# Substitutions in a nanobody against SpoVG

The target is the putative septation protein SpoVG from Acholeplasmataceae.

Target sequence: MKVTDVKVRKINGESRLRGVSSITFENQFVVNDIRIIEGERGIFIAMPSRKTSKGNFRDIAHPINSETRQIIENCIKTKYQDLLDNPPQEEDFSQNSEN

Starting nanobody, numbered sequentially along the chain: QVQLVESGGGLVQAGGSLRLSCAASGRTGSIRLMGWYRQAPGKQRELVAAIISEGYTSYGDFVKGRFTISRGNAKNTVYLQMNSLSVEDTAVYYCAAISLEINDDNPDKDKVEEYWGQGTQVTVSS

Predicted starting complex, target first:
Amino acid sequence: MKVTDVKVRKINGESRLRGVSSITFENQFVVNDIRIIEGERGIFIAMPSRKTSKGNFRDIAHPINSETRQIIENCIKTKYQDLLDNPPQEEDFSQNSEN
Amino acid sequence: QVQLVESGGGLVQAGGSLRLSCAASGRTGSIRLMGWYRQAPGKQRELVAAIISEGYTSYGDFVKGRFTISRGNAKNTVYLQMNSLSVEDTAVYYCAAISLEINDDNPDKDKVEEYWGQGTQVTVSS
């Protein structure tokens, strides 16, 4: 199963949440709302989840083996690091704001 | 809102084994990761092992298959089985947890917290 696209939106804030990601597999299937979290050991990738009726959280999409988990983590971490190293040009839409 | 209590540390001879335990209490339903870090005198705190809510585990490079993290029946306790211990493993071992409470309306406002135990000393004699 091949990752064919990775998108990351950085989140700048006071919390340890650093971004939200999506991954496309085989140009055919996308998983959205993957969280990028900074902890003491570095980046932790959290799969999308929902709150259960008991108040716990359960993943709704996740890898079922270590190889696939590692592929997903590496793709997202690489994209996230690329954004840190090469920040997108600030989208100052002065022409839009002046509009 | 989460408290972590470590136990199981102590003195052991090189080549021996120890099993550490960490019990979480409080609002544990949002915990997405639990794990162990260690800090030897004069060194930075470093990852030993972590386990996430779906059961995936990760280990620091120095572990090299000697340690195993696992989760207890109640899912609020994690264990670190440490085998083939050497003097270089002497450190304070800390339990840590990361909680994530998602905000359904705005992920930018997710609540992420990191919790630490007080640590347990592991001393390996030659």

All structures and outcomes here come from computational prediction, not from measurement.

## Design 1: Asn106Asp and Asp108Pro

The binder bearing Asn106Asp and Asp108Pro is predicted to engage the target more tightly than the starting nanobody, our first reference. In CDR3, Asp108 originally forms a salt bridge with target Arg9 and rests against target Ile11. Asp106 now takes over that bridge, while Pro108 sits among target Ile11, Leu17, Val20 and Arg35. Binder Asn103 and Asp110 also gain contacts with target Arg35.

Proline plausibly suits this largely nonpolar patch, although the pair alone cannot show which substitution helps. This design becomes the reference.

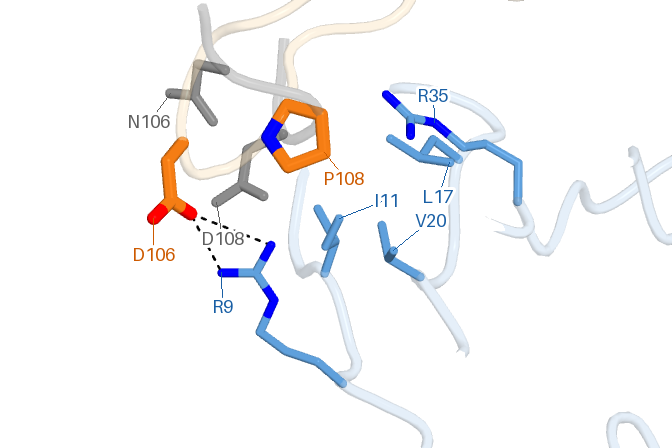
Asn106Asp and Asp108Pro with target Arg9, Ile11, Leu17, Val20 and Arg35, showing old side chains in gray, new ones in orange and target residues in blue. The close-ups each come from a single predicted structure, whose polar contacts are dashed; only those that persist from model to model count as bonds in the text.

## Design 2: Ile102Val

Predicted affinity increases over the reference following Ile102Val. Both side chains at this CDR3 position lie against target Arg35 and Phe57, so the contacts do not explain the gain. Val102 is carried forward.

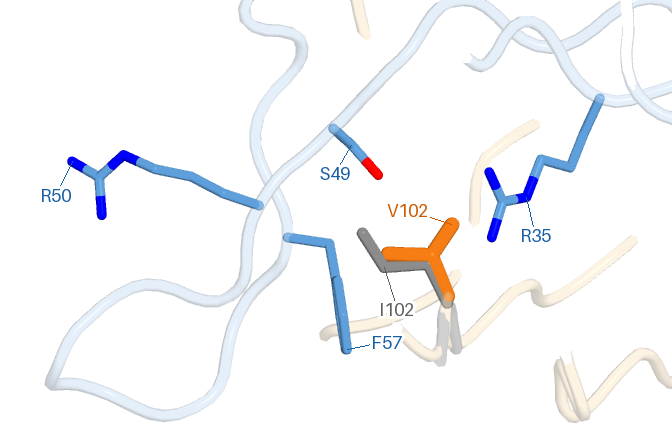
Ile102Val beside target Arg35, Ser49, Arg50 and Phe57.

## Design 3: Arg32Ile and Ile98Val

Adding Arg32Ile and Ile98Val is expected to make binding much weaker. In CDR1, Arg32 leans on target Phe44, hydrogen-bonds to target Ser49 and the Met47 backbone, and forms a salt bridge with target Asp59. Isoleucine, having no polar group, keeps only the Phe44 contact. In CDR3, shortening Ile98 removes its own contact with that ring.

Losing the polar network is a likely cause, but either substitution could contribute. Neither is kept.

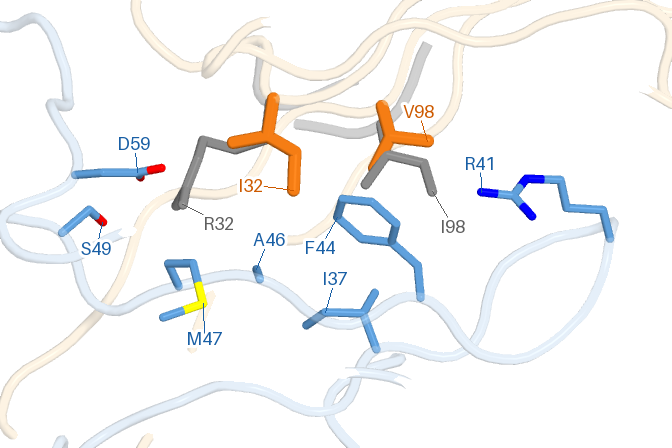
Arg32Ile and Ile98Val near target Phe44, Met47, Ser49 and Asp59.

## Design 4: Pro108Asp

The Pro108Asp form is predicted to perform worse than the reference. Proline's contacts with target Leu17, Val20 and Arg35 give way to a glancing touch on target Ile11. Binder Asp106 loses its bridge to target Arg9, although binder Leu100 gains contact with target Ile37.

This reversion isolates position 108 and suggests that proline contributes through packing or by shaping the loop. Pro108 stays.

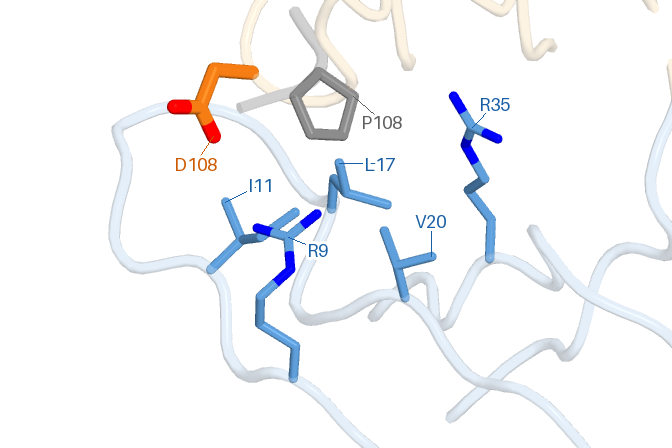
Pro108Asp with target Arg9, Ile11, Leu17, Val20 and Arg35.

## Design 5: Glu54Asp and Pro108Glu

With Glu54Asp and Pro108Glu, modelled binding holds about steady. In CDR2, the shorter Asp54 keeps the salt bridge to target Arg69 and stops packing against target Asp59 and His62, though it remains near the like charge of Asp59. Glu108 trades proline's contacts for target Ile11. Binder Pro107 settles against target Val20 and Arg35, and the Asp106 bridge is lost.

Gains and losses may offset each other, so neither substitution is shown to be neutral alone. The reference is unchanged.

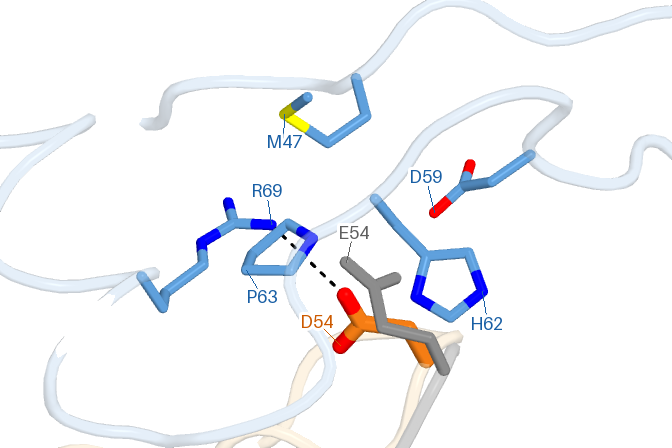
Glu54Asp near target Asp59, His62 and Arg69.

## Design 6: Arg32Tyr

The binder bearing Arg32Tyr is predicted to hold the target less tightly than the reference does. Tyrosine lies against target Phe44, Ala46 and Asp59, and hydrogen-bonds to Asp59 and the Met47 backbone. However, the salt bridge and the bond to target Ser49 disappear.

With target Asp59 close to binder Glu54, a positive charge probably serves this site better than a neutral ring. Arg32 is retained.

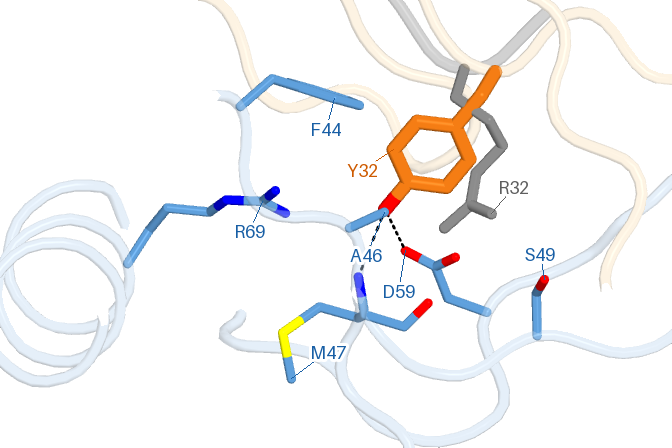
Arg32Tyr among target Phe44, Ala46, Met47, Ser49 and Asp59.

## Design 7: Thr57Lys

Following Thr57Lys, computed affinity stays near that of the reference. Neither side chain at this CDR2 position makes lasting contact with the target, which may be why the added charge matters little. The substitution is not adopted.

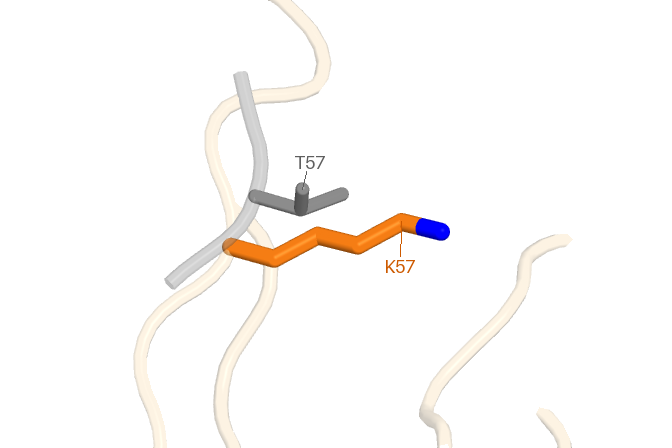
Thr57Lys, with no target residue near enough to draw.

## Design 8: Pro108Trp and Glu114Tyr

Adding Pro108Trp and Glu114Tyr is expected to weaken binding greatly. In the reference, Pro108 meets target Leu17, Val20 and Arg35. Further along CDR3, Glu114 forms a salt bridge with target Arg16 and a hydrogen bond to the backbone of target Glu40.

The variant cannot be placed reliably on the target, so its contacts are unknown. Crowding by tryptophan and loss of the bridge are both possible causes. The reference stands.

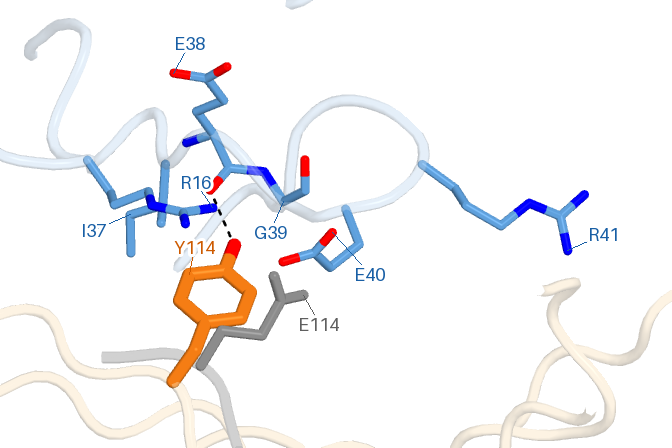
Glu114Tyr with target Arg16, Ile37, Gly39, Glu40 and Arg41.

## Design 9: Val102Asp

The Val102Asp form fares worse than the reference in the prediction. Aspartate gains a salt bridge with target Arg35 and a hydrogen bond to the backbone of target Ser49, but leaves target Phe57. Binder Tyr56 also loses contact with target Ser66.

Stripping water from a charged group is costly, and the new bonds may not repay that cost. Val102 remains.

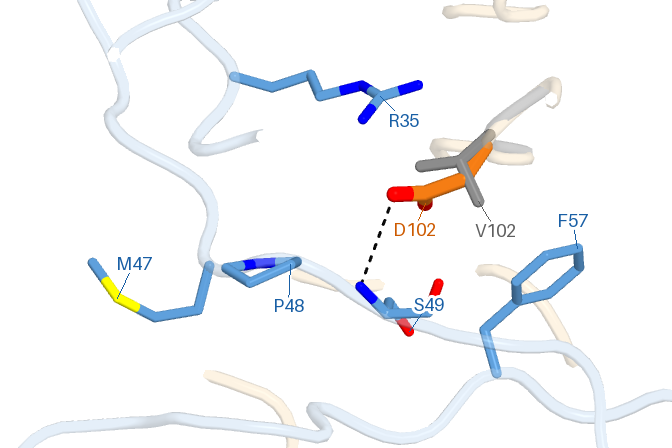
Val102Asp beside target Arg35, Ser49 and Phe57.

## Design 10: Ser30Gly and Asp104Pro

With Ser30Gly and Asp104Pro, modelled binding rises. In CDR1, Ser30 rests on target Phe57, which glycine only grazes. In CDR3, Asp104 has no stable partner, and proline just brushes target Arg35. Binder Pro107 gains contact with target Val20 and Arg35, while Asp106 loses target Arg9 and Pro108 loses target Leu17.

The direct contacts hardly explain the gain. Glycine allows more backbone conformations and proline fewer, so a change in loop shape may be responsible. Both enter the new reference.

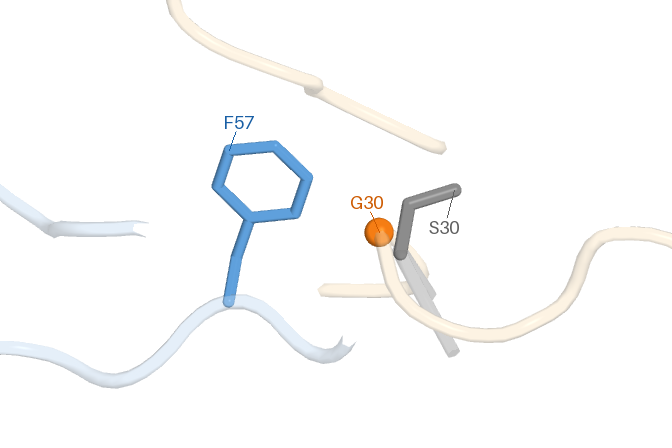
Ser30Gly next to target Phe57.

## Design 11: Ile52Val and Val112Asp

The binder bearing Ile52Val and Val112Asp is predicted to engage the target far less tightly than the reference does. Beforehand, Ile52 in CDR2 contacts target Phe44 and Arg69, and Val112 in CDR3 contacts target Arg16 and Ile37.

No dependable binding arrangement emerges for the variant. Trimming one hydrophobic contact and putting a charge into another could each do harm. Both substitutions are dropped.

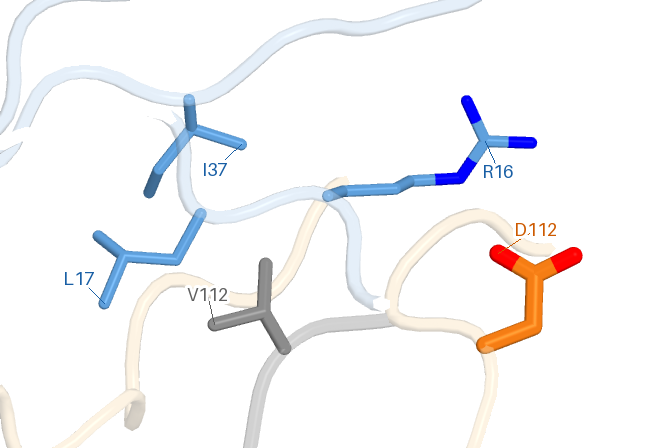
Val112Asp overlaid on the reference pose, with target Arg16, Leu17 and Ile37.

## Design 12: Val102Gln

Predicted affinity is roughly maintained following Val102Gln. Glutamine stays against target Arg35 and exchanges the contact with target Phe57 for hydrogen bonds to the side chain and backbone of target Ser49. For an uncharged polar residue, this appears to be an even trade. The reference keeps valine.

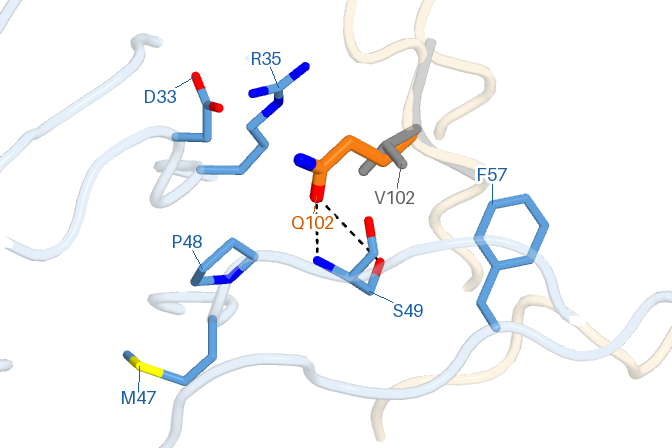
Val102Gln near target Arg35, Ser49 and Phe57.

## Design 13: Val102Ile

Introducing Val102Ile is expected to make binding weaker, in agreement with design 2. Again, both residues touch target Arg35 and Phe57, leaving the difference unexplained by contacts. Since the longer glutamine is tolerated, isoleucine's shape is a likelier cause than size alone. Valine is kept.

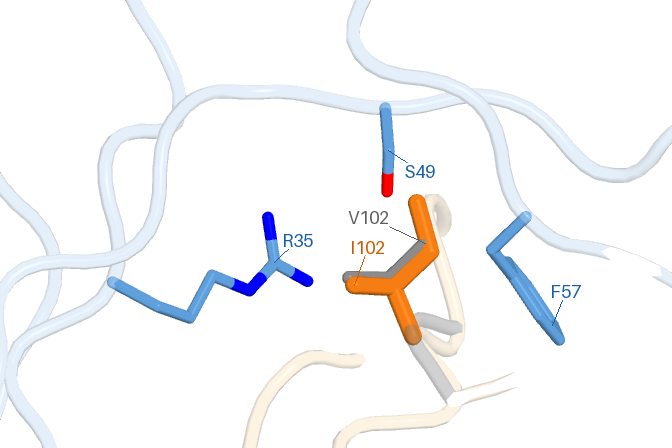
Val102Ile with target Arg35, Ser49 and Phe57.

## Design 14: Asn103Asp

The Asn103Asp form is predicted to perform on a par with the reference. This CDR3 residue hydrogen-bonds to target Arg35 through its own backbone, and aspartate preserves that bond, which probably explains the tolerance. The reference retains Asn103.

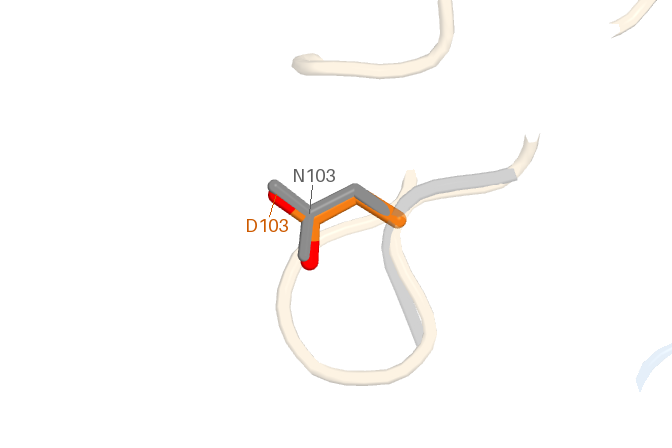
Asn103Asp, with no target residue within drawing range.

## Design 15: Glu114Tyr

With Glu114Tyr alone, modelled binding drops. Tyrosine still lies against target Arg16 and Gly39, but loses the salt bridge to Arg16 and the hydrogen bond to the backbone of target Glu40. Framework Tyr37 also parts from target Arg41.

Those interactions seem to outweigh any repulsion between Glu114 and target Glu40, so glutamate stays. The larger loss in design 8 suggests that Trp108 adds harm there, although the references differ.

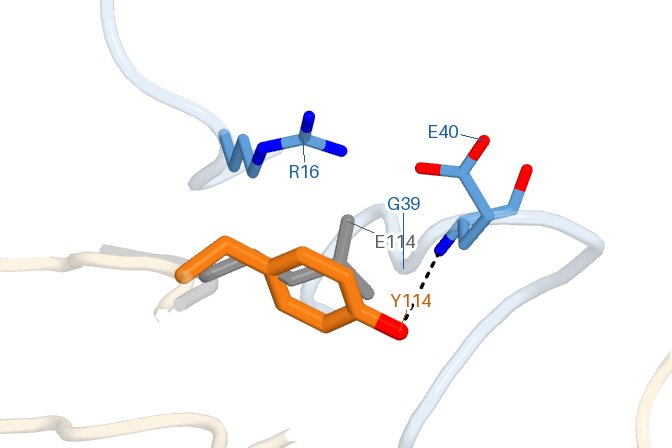
Glu114Tyr beside target Arg16, Gly39 and Glu40.

## Design 16: Pro107Tyr

The binder bearing Pro107Tyr is predicted to bind less tightly than the reference. Tyrosine keeps this CDR3 position's contacts with target Val20 and Arg35, reaches target Arg9 and Ile11, and hydrogen-bonds to target Asp33. Meanwhile, binder Pro108 loses target Ile11.

The broader contact may not make up for disturbing a neighbor and giving up proline's rigidity. Pro107 is retained.

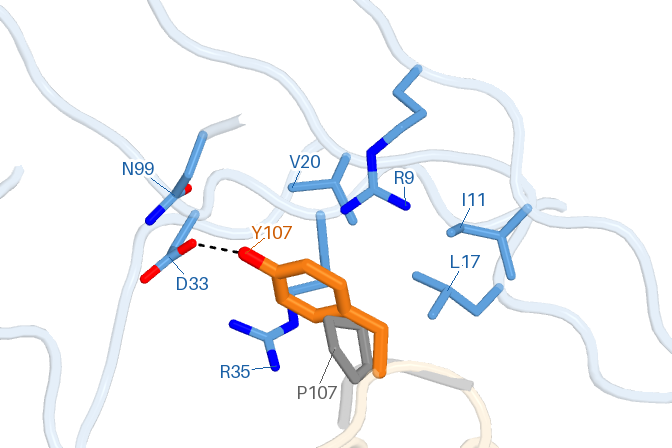
Pro107Tyr among target Arg9, Ile11, Val20, Asp33 and Arg35.

## Ser30Gly, Ile102Val, Asp104Pro, Asn106Asp and Asp108Pro together

Design 10, which carries these five substitutions, is the best overall. Its predicted binding is far better than that of the starting nanobody, and its interface is modelled with moderate confidence.

Final sequence: QVQLVESGGGLVQAGGSLRLSCAASGRTGGIRLMGWYRQAPGKQRELVAAIISEGYTSYGDFVKGRFTISRGNAKNTVYLQMNSLSVEDTAVYYCAAISLEVNPDDPPKDKVEEYWGQGTQVTVSS

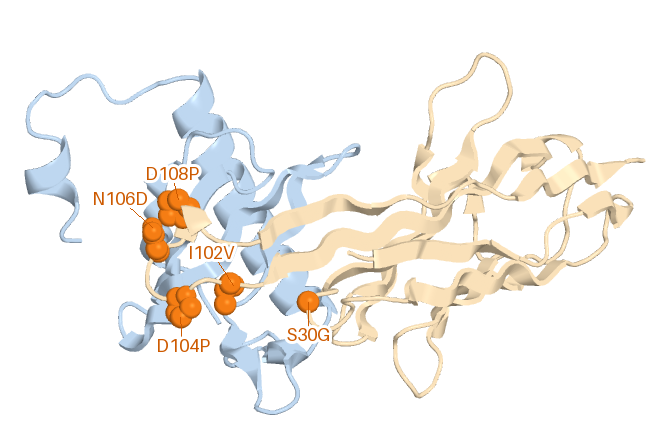
The whole final complex, with the target in pale blue, the binder in pale orange and side chains that differ from the start as orange spheres.

## What SpoVG wants from a binder

The predictions favor two charged anchors on the binder: arginine at 32, facing target Asp59, Ser49 and the Met47 backbone, and glutamate at 114, facing target Arg16 and the Glu40 backbone. The modelled interface also has hydrophobic cover, with binder Leu33, Ile52 and Ile98 on target Phe44, and Leu100 and Val112 on target Ile37, though none of these is tested alone.

Around target Arg35, the predictions favor valine at binder position 102, with glutamine as an alternative, and prolines at 107 and 108 near target Val20 and Ile11. Binder Gly30 and Pro104 are favored as a pair, while Lys57 and Asp103 are tolerated. Asp106 is carried along, but its salt bridge is absent from the final model.

The substitutions to avoid are tyrosine at either anchor or at 107, aspartate or isoleucine at 102, and aspartate at 108. The largest predicted losses come from three pairs: Arg32Ile with Ile98Val, Pro108Trp with Glu114Tyr, and Ile52Val with Val112Asp.